Student: The target is a TfoX C-terminal domain-containing protein from Saccharospirillum.

Target sequence: MLIKKLKGLGPKSAQMLLSIGIRSREDLERIGPVRAYALLQQEQPATTSLNLLYAMVGALENRHWASITHEEKARLLMELESYKELNSVLKDSDPDAQL

Starting nanobody, numbered sequentially: DVQLVESGGGLVQAGGSLGLSCAASGTIYRVNLMGWYRQAPGKQREMVATSVSSGRTNYADSAKGRFTISRDNAKNTVYLQMNSLKPEDTAVYYCNYAESDRSRNFGSYWGQGTQVTVSS

The two are predicted to dock like this:
């Protein structure tokens, strides 16, 4: 399914996600919203907001991003920090390991 | 997939000590991050301490000097030694396991939690 057809995502989100190799719902499911957000934040910091992280989660669950609870948001932010820590460790121990 | 089994929670008096354990099983990546998070009633879940499989650790300010995270990589088990416990440490303590690799796979798995109650 095309990204722009997912609930809460549109043509602008689809263009952003394409820039990091995400063309479809299946690609977004495989990579996951946390990794996708981290890549976008690195590639396009001026246009990437936490609402996009929540929108990607909502899109995969067929939910409005505004329905993502405070507990879910807190957990997503913790997972984002875990991803960044792991990426740092992998880069230090293997320069060819990129996430 | 990864399954987590937490243990060691309970009731303890203020000033006391308690040790938590979390064993991970399933498909375990050599480079991983395990940690302890807690959630008190009416509050958001917060980090307490984390340990990378290579040995690097991080602590929340509230845990520094009182709590020690350690791990046994052969058993894929992380421990949290909690000393000088205070009533404000009362919470459900959750274990988390996170992994990532060069193939862009990222996984994060949570335990069911273990209750720690510190009475005055």
């Amino acid at each position: 399914m095309l990204i722009k057809k997912l609930k809460g995502l549109g043509p602008k989100s689809a263009q952003m996600l394409l820039s990091i190799g995400i063309r479809s719902r299946e690609d977004l499911e495989r990579i996951g919203p946390v990794r996708a957000y981290a890549l976008l934040q690195q590639e396009q910091p001026a246009t990437t907001s936490l609402n996009l992280l929540y929108a990607m989660v909502g899109a995969l669950e067929n939910r409005h991003w505004a329905s993502i609870t405070h507990e879910e948001k807190a957990r997503l932010l913790m997972e984002l920090e875990s991803y960044k820590e792991l990426n740092s460790v992998l880069k230090d121990s293997d320069p060819d390991a990129q996430l | 997939d990864v399954q987590l089994v937490e243990s060691g929670g309970g009731l303890v008096q203020a000033g006391g000590s308690l040790g938590l354990s979390c064993a991970a099983s399933g498909t375990i990546y050599r480079v991983n991050l395990m940690g302890w998070y807690r959630q008190a009633p009416g509050k958001q879940r917060e980090m307490v301490a984390t340990s990378v499989s290579s040995g690097r650790t991080n602590y929340a300010d509230s845990a520094k000097g009182r709590f020690t995270i350690s791990r046994d990589n052969a058993k894929n088990t992380v421990y949290l030694q909690m000393n000088s416990l205070k009533p404000e440490d009362t919470a459900v303590y959750y274990c988390n396991y996170a992994e990532s690799d060069r193939s862009r796979n990222f996984g994060s798995y949570w335990g069911q939690g273990t209750q720690v109650t510190v009475s005055s």

Tutor: Every structure and outcome here comes from computation, with nothing measured in an assay.

Student: What does R104G in the binder's CDR3 do?

Tutor: It is a predicted gain and becomes the running best. The arginine lies against target R35 and makes a backbone hydrogen bond to it. Glycine keeps just that bond, so the benefit may come from removing a positive charge beside another.

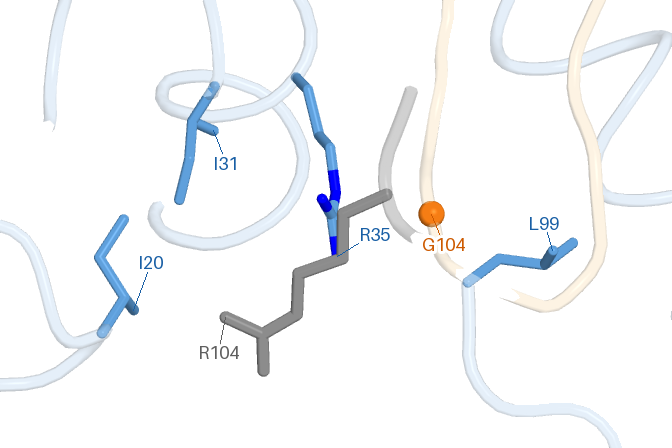
R104G is shown with target I20, I31, R35 and L99, with the old side chain gray, the new residue orange and target residues blue. Dashes in these pictures mark polar contacts in a single prediction; a bond that most other predictions lack is treated as absent in the text.

Student: What about G104P at the same position?

Tutor: The calculation strongly disfavors it, so glycine stays. No reliable pose emerges. Proline restricts the backbone and lacks an amide hydrogen, which could disrupt the bond to target R35.

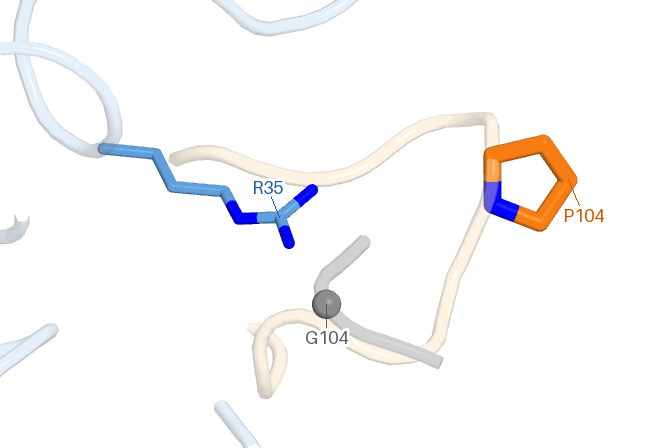
G104P is overlaid on the earlier design's pose beside target R35.

Student: And E99Q, also in CDR3?

Tutor: This variant is favored and carried forward. Both side chains only graze target L86. The mutation removes a negative charge, but the contacts do not explain the gain.

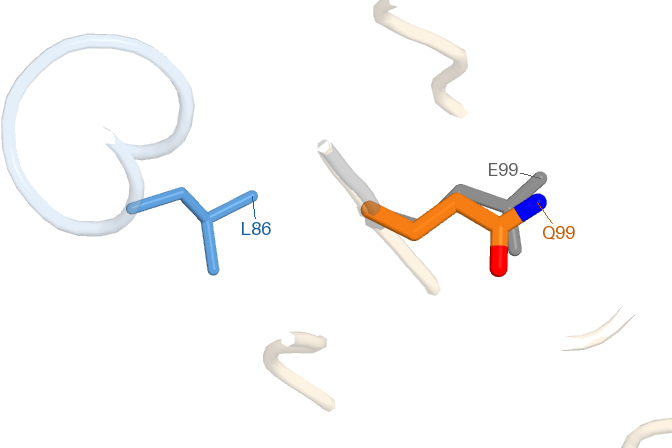
E99Q appears beside target L86.

Student: How do G104M and F106M fare together?

Tutor: They give a large predicted loss and are dropped. Binder M104 keeps the backbone bond and adds contact with target A38 and L39. At binder position 106, packing shifts from target V34, Y83 and L86 to R35 and Y83, while binder S108 and W110 lose their hydrogen bonds to target E79. Either mutation could be responsible.

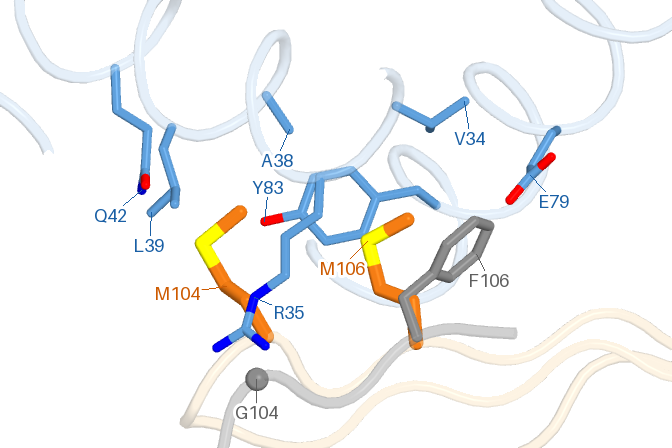
G104M and F106M are shown with target V34, R35, A38, L39 and Y83.

Student: What happens with F106I alone?

Tutor: It is heavily disfavored, and phenylalanine remains. The ring rests against target V34, Y83 and L86, whereas the isoleucine variant cannot be placed with confidence. Being hydrophobic is apparently not enough here.

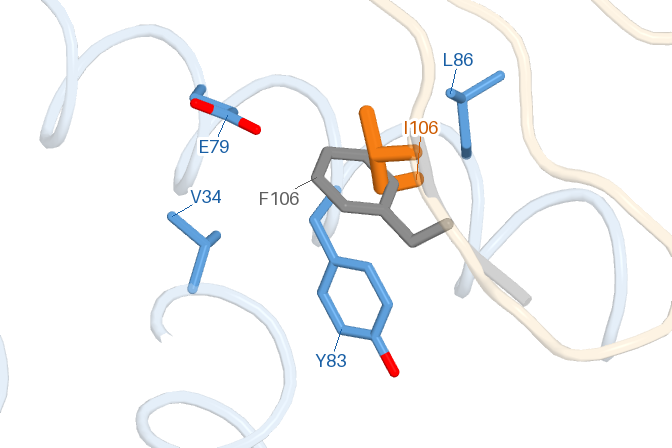
F106I is drawn with target V34, E79, Y83 and L86.

Student: Suppose L33I in CDR1 is paired with S100L in CDR3?

Tutor: The calculation favors the pair, which joins the running best. Binder S100 packs only against target L86, while leucine reaches Y83, L86, N87 and L90 along the helix. Binder I33 keeps target L86 but gives up E85, and binder F106 loses its contact with L86. Covering more of this largely nonpolar patch plausibly helps, though the two mutations' effects cannot be separated.

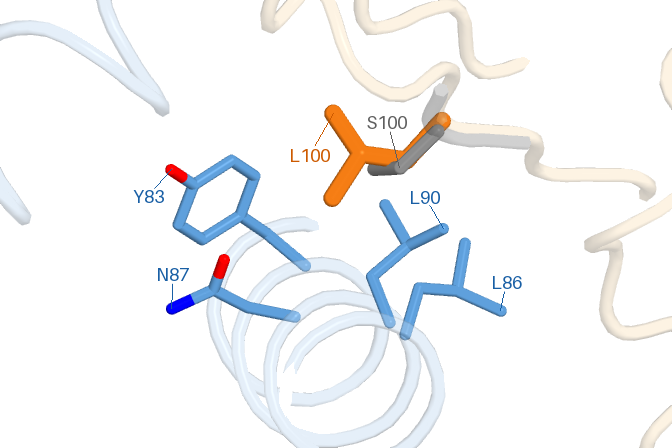
S100L is shown with target Y83, L86, N87 and L90.

Student: What about V31I in CDR1 with S103N in CDR3?

Tutor: The prediction is essentially unchanged, so neither is kept. Either residue at binder position 31 meets target L86, V89 and L90. Binder N103 brushes target R35, as serine does, and also Q98. Binder R45 loses its salt bridge to target E71, without an evident net cost.

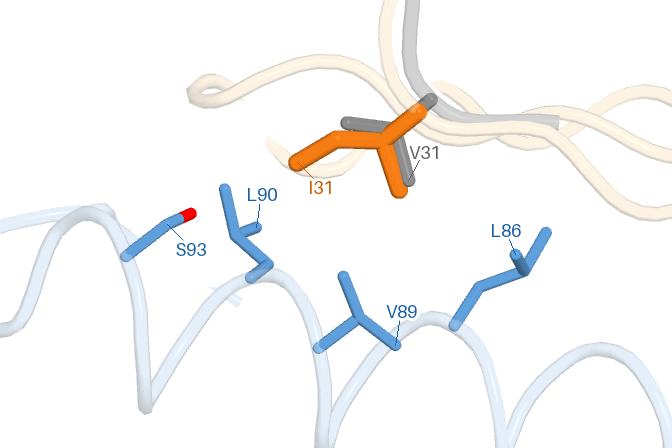
V31I appears with target L86, V89, L90 and S93.

Student: How does L100E do?

Tutor: It brings a large predicted loss, so leucine stays. Of leucine's target partners Y83, L86, N87 and L90, glutamate retains only L90. A carboxylate is costly to bury and probably suits this patch poorly.

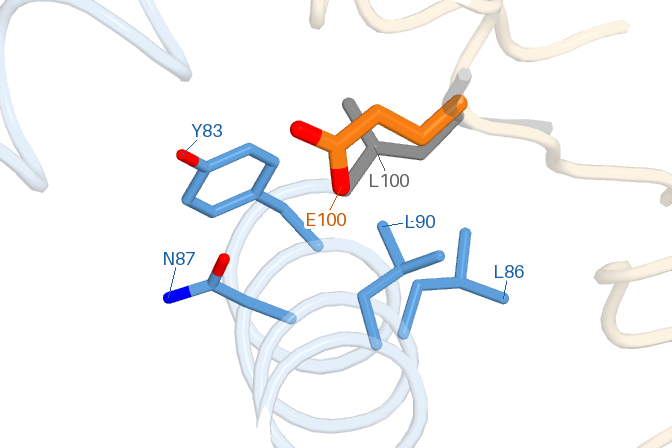
L100E is drawn with target Y83, L86, N87 and L90.

Student: And N105H in CDR3?

Tutor: It comes out about even and is not adopted. Neither residue holds a steady contact with the target, which may explain the tolerance.

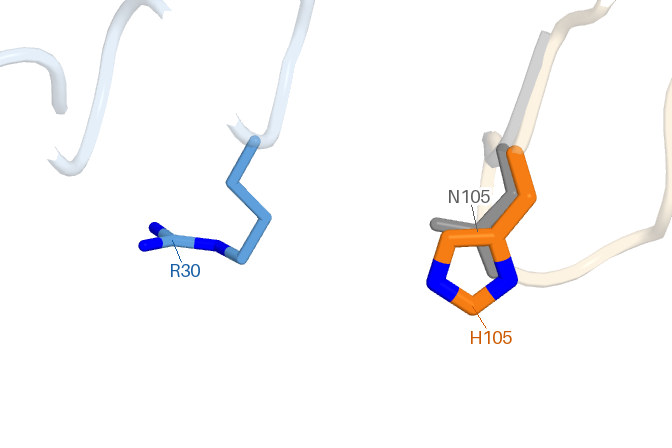
N105H is shown with target R30.

Student: What does F106V do?

Tutor: The calculation disfavors it, and the running best stands. Phenylalanine now touches target V34, E79 and Y83, while valine reaches only V34. Binder R45 also loses its contacts with target E71 and R75. Together with the isoleucine result, this suggests that the site prefers a broad aromatic ring.

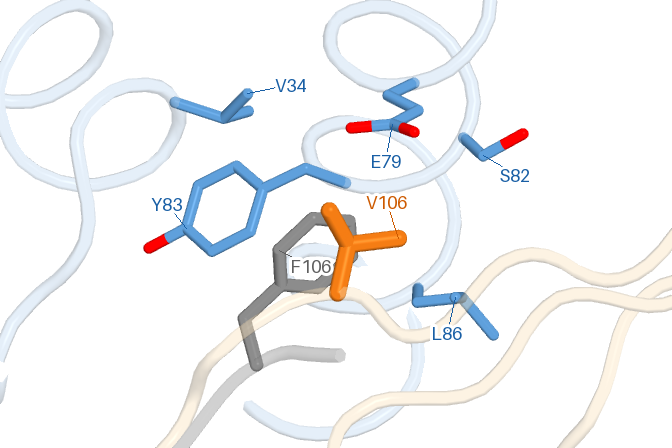
F106V appears with target V34, E79, S82, Y83 and L86.

Student: What about V31I by itself?

Tutor: There is no appreciable predicted change, so valine is retained. Isoleucine meets the same target residues, L86, V89 and L90. A new backbone hydrogen bond from binder S103 to target R35 brings no evident advantage.

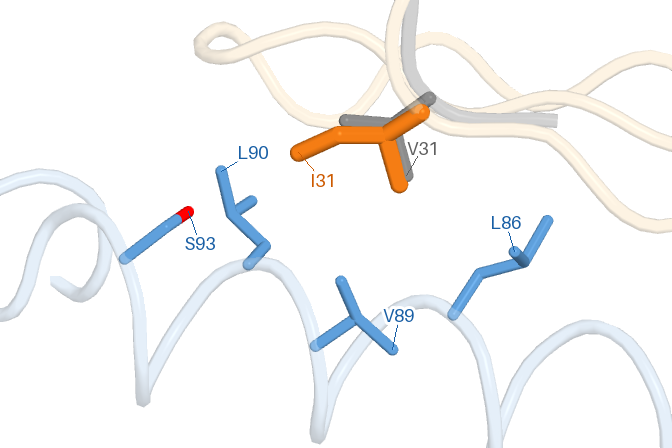
V31I is drawn beside target L86, V89, L90 and S93.

Student: And I33V?

Tutor: This variant is roughly level with the running best, which keeps isoleucine. Both side chains rest on target L86, so the extra carbon seems dispensable. Elsewhere, binder N58 gains a hydrogen bond to target E85.

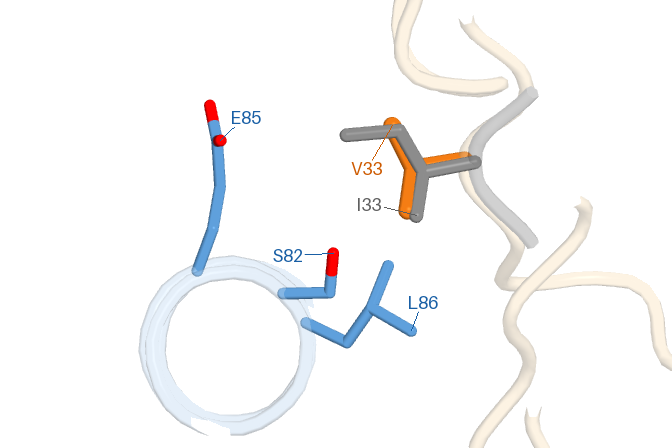
I33V is shown with target S82, E85 and L86.

Student: How does L100E fare alongside S108T in CDR3?

Tutor: The pair is strongly disfavored and discarded. In the running best, binder L100 covers the patch around target L86, and binder S108 hydrogen-bonds to target E79. The variant has no dependable pose to compare. Since L100E alone is a large predicted loss, this says little about threonine.

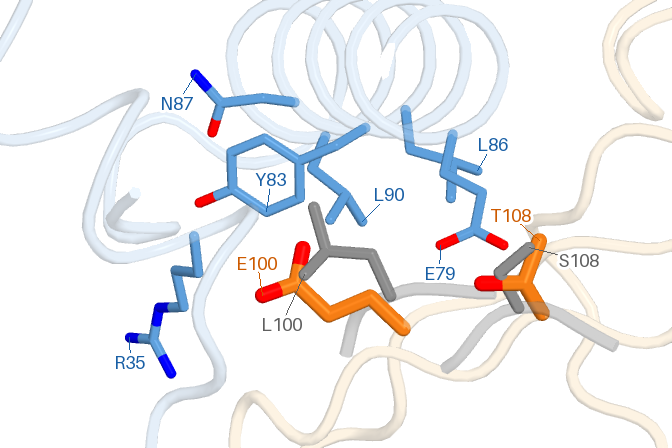
L100E and S108T appear with target R35, E79, Y83, L86, N87 and L90.

Student: What does S54T in CDR2 change?

Tutor: It is about neutral in the calculation, and serine stays. Both residues merely skim target V89, so the added methyl group seems to have little to do.

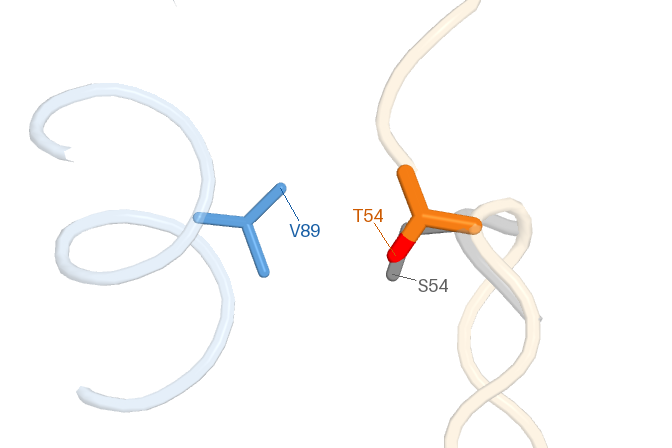
S54T is drawn beside target V89.

Student: What about R56L in CDR2 with N96D in CDR3?

Tutor: The predicted loss is large, and neither is kept. In the running best, binder R56 forms a salt bridge with target E85, and binder N96 lightly touches target S82. The variant's placement is uncertain. Leucine cannot make that bridge, and aspartate adds negative charge near a helix bearing several glutamates, so either could contribute.

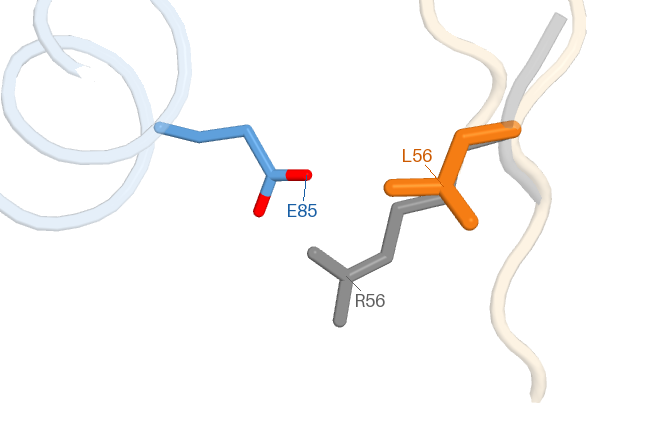
R56L is overlaid on the earlier design's pose beside target E85.

Student: And A98V with Q99E in CDR3?

Tutor: The calculation strongly disfavors them, leaving the running best in place. Binder V98 presses against target S82 and L86, which alanine only grazes, while binder position 99 still just brushes L86. The added contacts do not explain the loss. Q99E reverses an earlier gain, but valine's share is unknown.

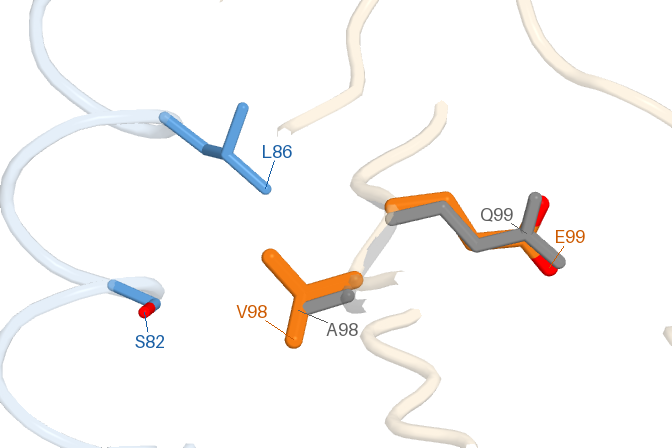
A98V and Q99E are shown with target S82 and L86.

Student: Which design is best overall?

Tutor: The one carrying L33I, E99Q, S100L and R104G. It is a large predicted gain over the start, with a confidently modelled interface.

Final sequence: DVQLVESGGGLVQAGGSLGLSCAASGTIYRVNIMGWYRQAPGKQREMVATSVSSGRTNYADSAKGRFTISRDNAKNTVYLQMNSLKPEDTAVYYCNYAQLDRSGNFGSYWGQGTQVTVSS

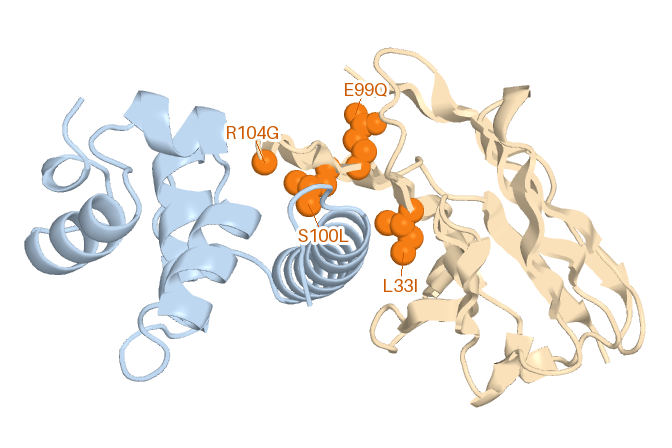
The final complex has the target pale blue, the binder pale orange and the side chains that differ from the start as orange spheres.

Student: What does this target want from a binder?

Tutor: The predictions favor nonpolar coverage of its helical face, with polar partners for its glutamates. Binder L100 covers target Y83, L86, N87 and L90, and aromatic binder F106 lies against target V34, E79 and Y83. Either valine or isoleucine serves at binder positions 31 and 33, around target L86.

Binder Y37, R45 and W110 surround target M78. Binder S108 and W110 hydrogen-bond to target E79, while binder R45 and R56 form salt bridges with target E71 and E85, respectively. None of these is mutated alone, so their importance is inferred from the modelled contacts.

In CDR3, the calculation prefers glycine at 104 and glutamine at 99. It argues against glutamate at 99 or 100, proline at 104, and branched aliphatic replacements for the ring at 106.